The target is the coenzyme Q-binding protein COQ10 START domain-containing protein from Microbacterium.

Target sequence: MRPAEAHMRTALTGEIDVDAPPGEVYARWRDVEGFPEFVELVESVRRVDDIRSFWTVRLGRTPQTFYADIVDDVPERRICWQSTDGALHSGRVEFAPRDGGTHVALETTWDAPDPFAAIGLPLDLDHDLAQRDLERFKRLVEERNRAAH

Starting binder sequence: SNPFLLISPLFVSLYRKLLKKYPDDEDEIERILFRIANAESEEELERVLEEFRERFKDFLEEAKRQ

Here is the predicted structure of the unmutated complex.
Amino acid sequence: MRPAEAHMRTALTGEIDVDAPPGEVYARWRDVEGFPEFVELVESVRRVDDIRSFWTVRLGRTPQTFYADIVDDVPERRICWQSTDGALHSGRVEFAPRDGGTHVALETTWDAPDPFAAIGLPLDLDHDLAQRDLERFKRLVEERNRAAH
Amino acid sequence: SNPFLLISPLFVSLYRKLLKKYPDDEDEIERILFRIANAESEEELERVLEEFRERFKDFLEEAKRQ
Repeated sequence: MRPAEAHMRTALTGEIDVDAPPGEVYARWRDVEGFPEFVELVESVRRVDDIRSFWTVRLGRTPQTFYADIVDDVPERRICWQSTDGALHSGRVEFAPRDGGTHVALETTWDAPDPFAAIGLPLDLDHDLAQRDLERFKRLVEERNRAAH
Repeated sequence: SNPFLLISPLFVSLYRKLLKKYPDDEDEIERILFRIANAESEEELERVLEEFRERFKDFLEEAKRQ
């Protein structure tokens, strides 16, 4: 057991080009109650106010809940958020115009205990977790954009 | 409890790899991982980690060879 090595900081990143204008792409991400449509782990989101939302996530059968706040919001350029119960989770998404569409860059950060440190778990993280969520996001936005035209 | 630990990249990655290797054991995987994420003492964590090591021994041996 190595209690002095209690925390591990992990960042997952992804990026993708979305064939829609930055305003539409930003608006879809800003509509936080829609996250269950593209983030596999998210069961539901309920807005509390303009910055705070209540999240229900599920790994297997067990739901977990938390509040998150938007802490930086520059329309059509970026959104940053963090959990309200300490800085255990935070994230940043950026939007930039690219060739008639939008480039989206996502970084999520986790600062959490590593309860497996004592047994030496040789695990490569699934670095594609964020990217797969972005691929689903792209499909949803592009489908809506096609329907609007 | 710590809701962010169970949904952290470490736990999500582990859950998915375990389910791939033991596709019929979803309930047992969830039970053990939930208890690890929510252990309330070092003693409880040690007991659950030993259960984890024994239950998923083949997974751990395979992972060490990587």

No experimental data underlie the structures or binding outcomes described here; all are computed predictions.

## Round 1: F4→W

Once F4→W is in the binder, predicted affinity is essentially unchanged. In the binder's N-terminal loop, F4 rests against target strand residues F66, S83 and H89. Tryptophan keeps these partners and also reaches target A68, suggesting that the site accepts a larger ring without rewarding it. The starting design remains the parent.

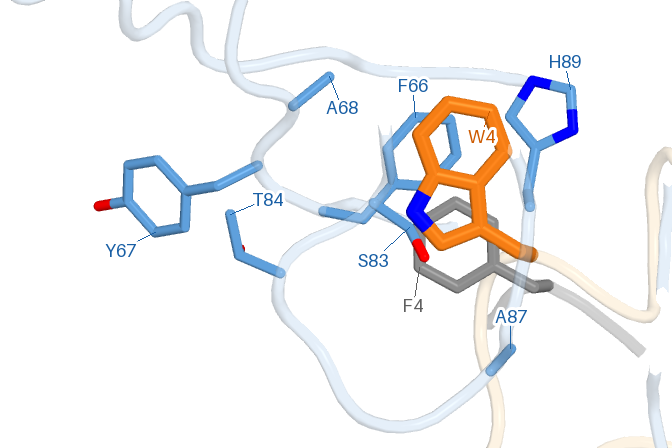
F4→W beside target F66, A68, S83 and H89, with the old side chain in gray, the new one in orange and target residues in blue. Here and below, any dashes link polar atoms that lie close in one sampled model; a bond that most other predictions lack is treated as absent in the text.

## Round 2: K17→Y

For the K17→Y variant, the modelled strength of binding stays about level with the parent's. Tyrosine, in helix 1, retains lysine's contact with target L123, lies against target D126 and hydrogen-bonds to the backbone of D124 and D126. Binder L14 meanwhile loses target L121 and L123, which may cancel the gain. The mutation is not kept.

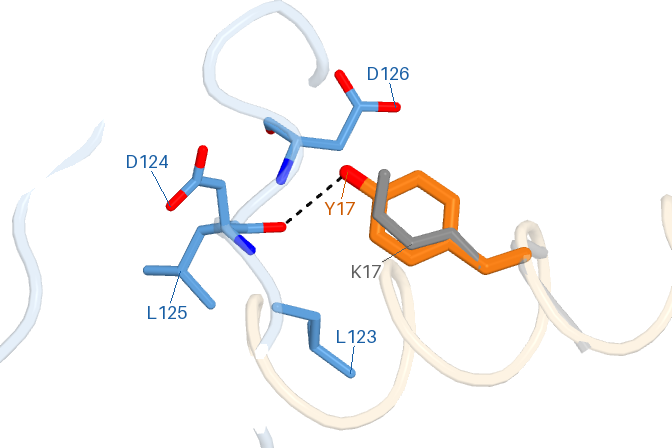
K17→Y beside target L123, D124 and D126.

## Round 3: L10→K

The complex formed with the binder bearing L10→K is predicted to be about as tight as the parent's. Leucine, in helix 1, touches target M8, F116 and L125. Lysine keeps M8 but exchanges the other hydrophobic partners for a salt bridge with target D114, apparently an even trade. The parent is retained.

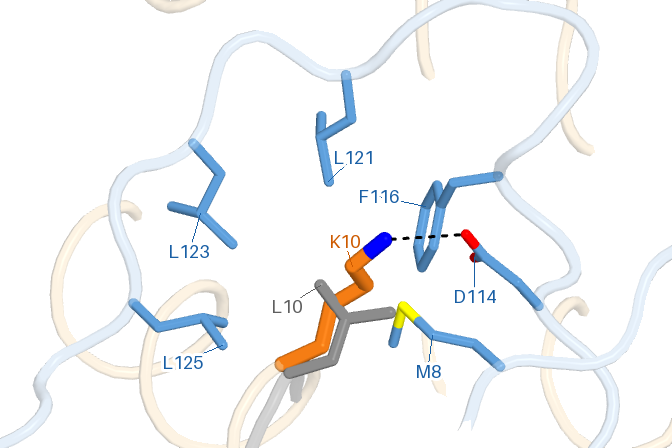
L10→K with target M8, D114, F116 and L125.

## Round 4: P9→Q

Relative to the parent, P9→Q is predicted to be detrimental to binding. Proline opens helix 1 and sits against target strand residues T10, L12 and W110. Glutamine keeps L12, meets target L125 and hydrogen-bonds to target H127 and the D126 backbone, but leaves T10 and W110. The new polar contacts seem a poor substitute for a rigid ring seated against tryptophan, and proline stays.

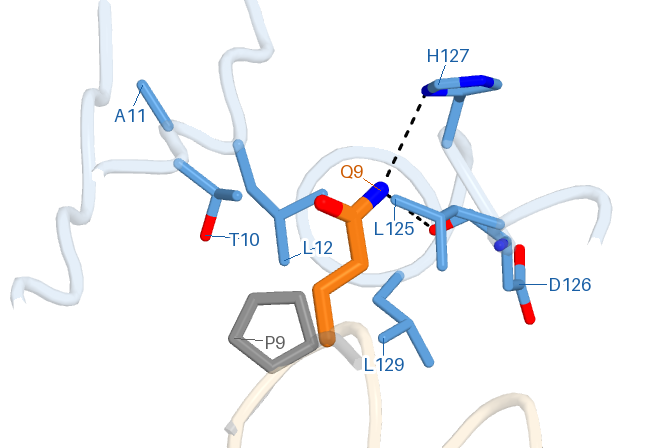
P9→Q among target T10, L12, L125, D126 and H127.

## Round 5: L14→F

Within the binder, the L14→F change does not appreciably alter predicted affinity. Leucine, in helix 1, contacts target F116, L121 and L123, whereas phenylalanine holds only F116 and L121. Binder K17 also leaves target L123 and forms a salt bridge with D124. Either hydrophobic side chain appears adequate, and the parent is unchanged.

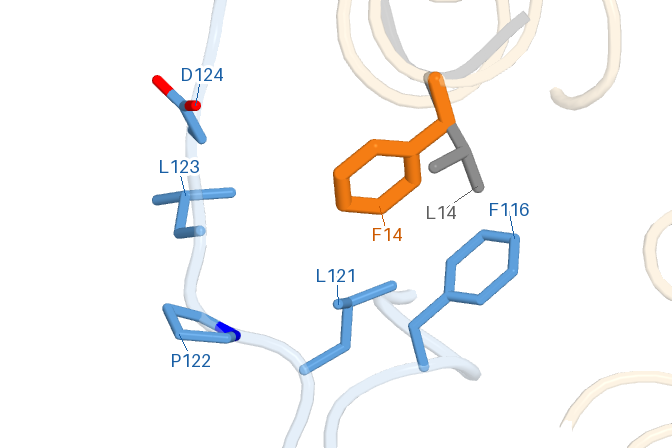
L14→F near target F116, L121 and L123.

## Round 6: E26→D

With E26→D in the sequence, computed affinity is much the same as the parent's. Glutamate, in helix 2, only grazes target G60, and the shorter aspartate has no persistent partner on the target. The charge is preserved and there is probably little contact to lose. The mutation is set aside.

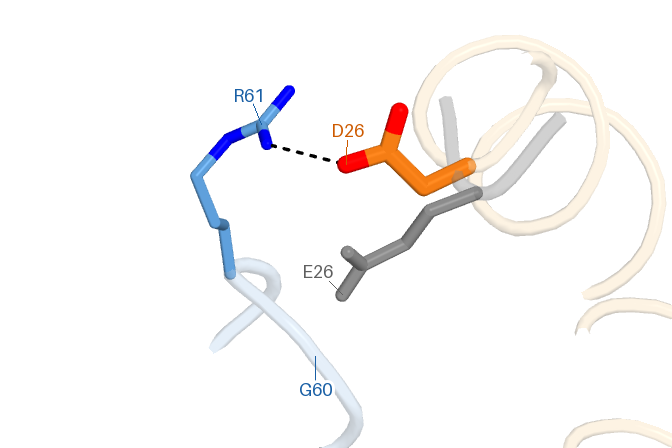
E26→D near target G60 and R61.

## Round 7: E42→Y

For the E42→Y variant, the predicted strength of binding holds steady. Glutamate, in helix 3, touches target M1; tyrosine instead lies against target P3 and A4 and hydrogen-bonds to the A4 backbone. Chain ends are often mobile, which could explain why contacts with the target's N-terminus bring no clear benefit. The parent stands.

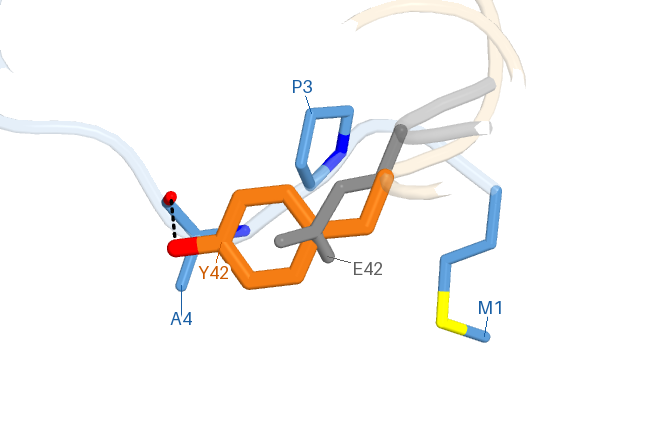
E42→Y beside target M1, P3 and A4.

## Round 8: Y15→F

The complex with the Y15→F binder is expected to differ little in stability from the parent's. Removing the hydroxyl from this helix 1 residue preserves its contact with target L59 and adds target G60. The ring thus seems to supply the useful interaction. The mutation is not carried forward.

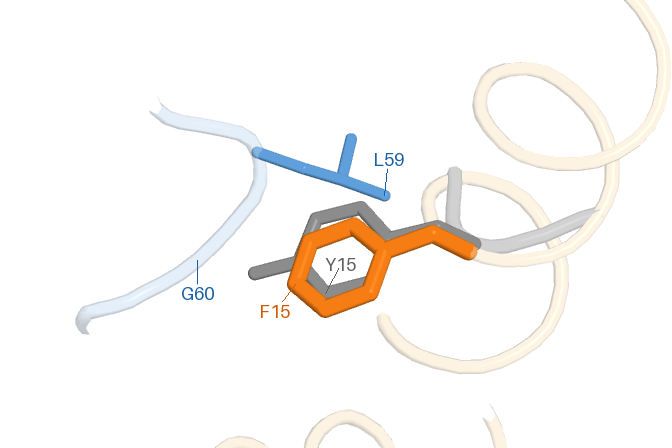
Y15→F against target L59 and G60.

## Round 9: F59→N

F59→N is likely, by prediction, to weaken binding relative to the parent. Phenylalanine, in helix 4, merely brushes target L123, and asparagine makes no lasting contact, so the direct change explains little. However, binder L14 loses target L121 and binder K17 loses L123. The ring may support the binder's own fold beside this target loop, a role that a small polar residue would fill poorly. Phenylalanine is retained.

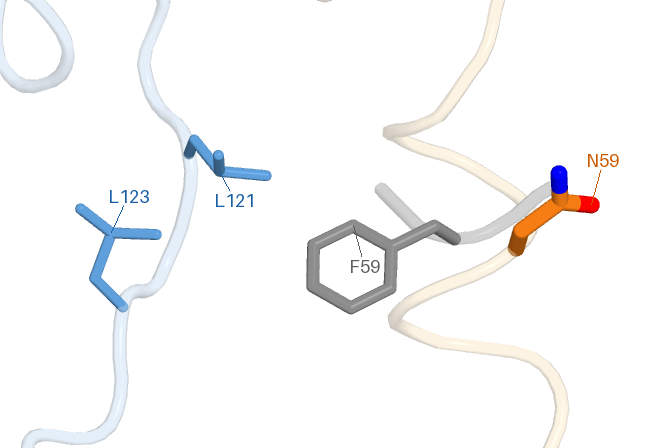
F59→N near target L121 and L123.

## Round 10: F52→D

In the binder, the F52→D change decreases predicted affinity. Phenylalanine, in helix 3, nestles against target F116, I119 and L121, and aspartate engages none of them. A short, charged side chain is ill suited to this hydrophobic patch, and the lost packing probably accounts for the decline. The mutation is discarded.

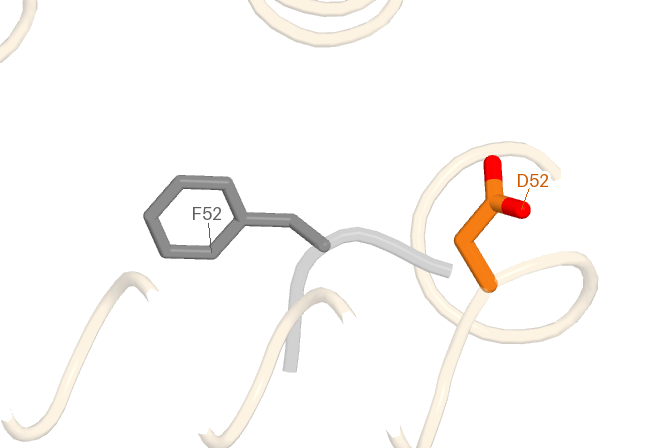
F52→D with the old binder laid onto the new pose and no target residue close enough to be drawn.

## Round 11: L49→Y

Once L49→Y is introduced, affinity is predicted to remain near the parent's. Leucine, in helix 3, contacts F116 and I119 on a target helix. Tyrosine gives up F116, keeps I119, adds target P115 and A118, and hydrogen-bonds to the P115 backbone. Gains and losses appear to balance, and the starting design is still the parent.

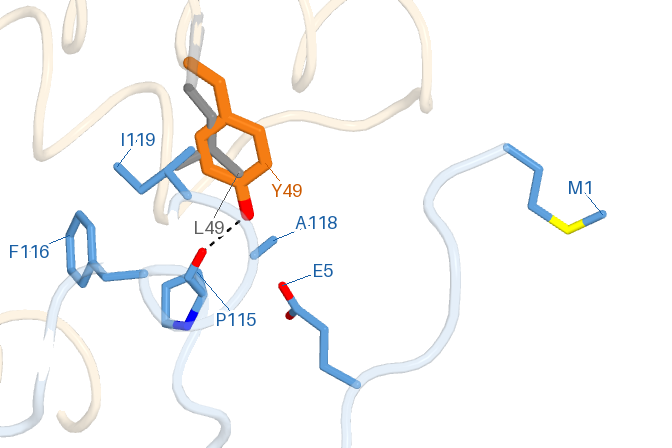
L49→Y beside target P115, F116, A118 and I119.

## Round 12: P9→I

For the P9→I variant, the modelled strength of binding falls below the parent's. Isoleucine keeps target T10 and L12 and reaches target L125, D126 and L129 but, like glutamine, loses W110. Since polar and hydrophobic replacements both fare worse, proline's fit against W110, or its constraint on the start of helix 1, probably matters more than broader contact. Proline again stays.

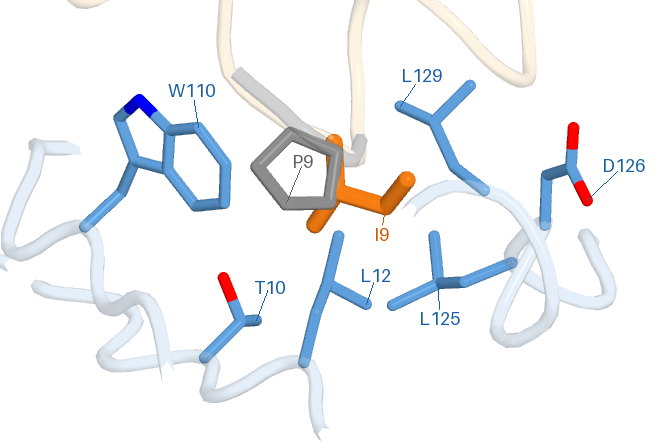
P9→I among target T10, L12, W110, L125, D126 and L129.

## Round 13: L6→Y

The complex formed with the binder bearing L6→Y is predicted to be tighter than the parent's. Leucine, in the N-terminal loop, touches only target Q64. Tyrosine extends across target L59, T62 and Q64 and hydrogen-bonds to the L59 backbone, while binder I7 gains Q64 and binder V12 gains L59. A ring with a polar tip plausibly anchors the loop to these target strands. This variant becomes the parent.

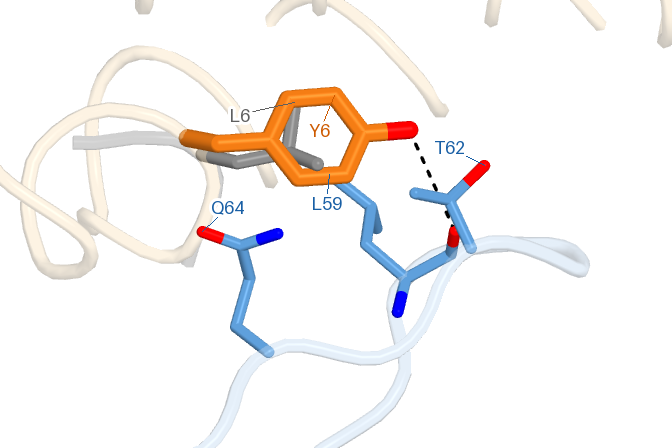
L6→Y against target L59, T62 and Q64.

## Round 14: V12→F

Against the new parent, V12→F is predicted to be strongly detrimental to binding. Valine, in helix 1, fits among target L41, L59 and L129. Phenylalanine keeps these and adds target E40, but binder P9 loses target T10 and binder L10 loses target D114. The contacts alone do not explain so large a drop; the ring may overfill the site and displace the helix. Valine is kept.

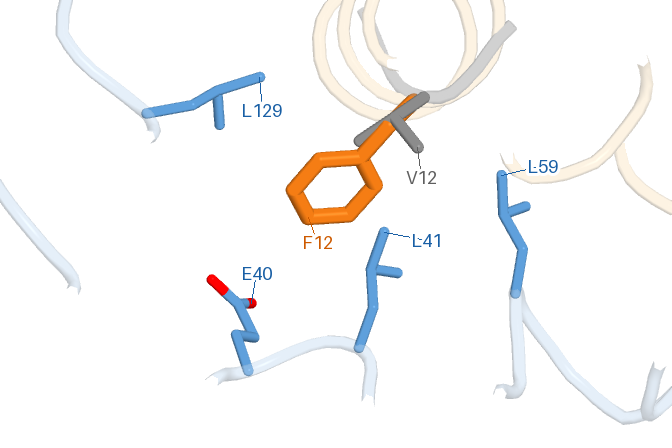
V12→F among target E40, L41, L59 and L129.

## Round 15: L60→Y

Within the binder, the L60→Y change increases predicted affinity over the parent's. Leucine, in helix 4, contacts target L121. Tyrosine keeps L121, adds target I119 and hydrogen-bonds to its backbone, an interaction that binder K64 gives up along with its contact with target G120. Binder F52 also regains target L121. Combining hydrophobic cover and a hydrogen bond in one side chain seems to suit this patch. The variant, carrying Y6 and Y60, becomes the parent.

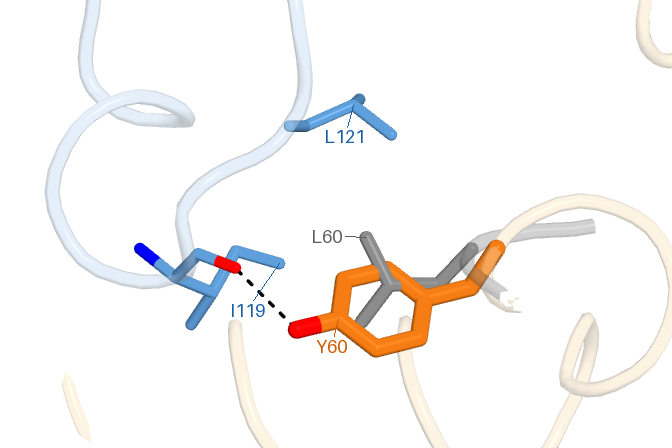
L60→Y against target I119 and L121.

## Round 16: E30→I

Once E30→I is in the sequence, predicted affinity is far lower than the parent's. Glutamate, in helix 2, lies against target loop residues G60 and R61 and hydrogen-bonds to the R61 backbone. Isoleucine only skims target L59 through T62 and cannot accept a hydrogen bond through its side chain. Binder Y6 also loses its bond to the target L59 backbone, so E30 may steady this whole region. The mutation is dropped.

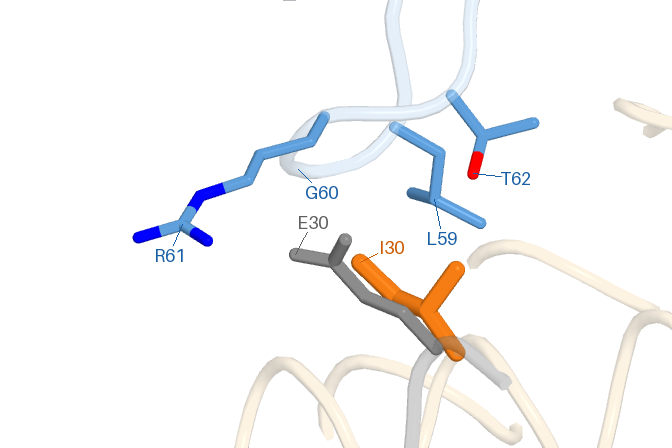
E30→I beside target L59, G60, R61 and T62.

## Final design and target preferences

The best design carries L6→Y and L60→Y. It is predicted to bind far better than the starting design, and its interface is modelled with confidence.

Final binder sequence: SNPFLYISPLFVSLYRKLLKKYPDDEDEIERILFRIANAESEEELERVLEEFRERFKDFYEEAKRQ

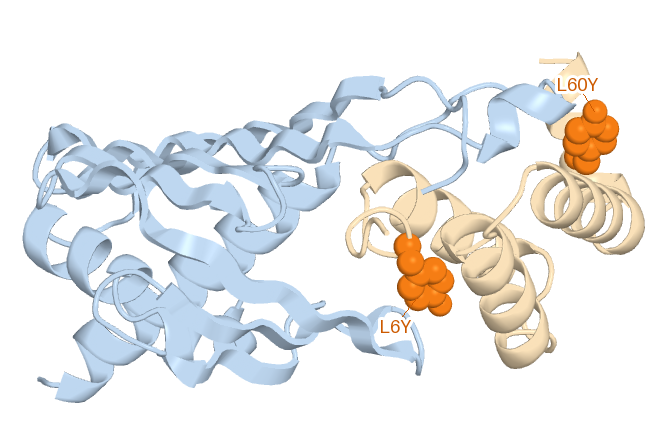
The final complex, with the target in pale blue, the binder in pale orange and the mutated side chains Y6 and Y60 as orange spheres.

The predictions favor tyrosine at binder positions 6 and 60, where it both covers hydrophobic surface and hydrogen-bonds to the target backbone, at L59 and I119 respectively. They also favor proline at binder position 9 against target W110, a compact hydrophobic residue at 12 among target L41, L59 and L129, and glutamate at 30 beside target R61. Binder F52 appears to be needed against target F116, I119 and L121, with binder F59 as possible structural support. Binder positions 4, 10, 14, 15, 17, 26, 42 and 49 tolerate the substitutions tried, without clear predicted gain.

The predictions argue against replacing binder P9, putting a bulky ring at 12, removing the hydrogen-bonding group at 30, or placing small polar or charged residues at 52 and 59. Added contacts alone do not reliably improve predicted binding to this target; the favored mutations join packing to a backbone hydrogen bond while leaving these anchors in place.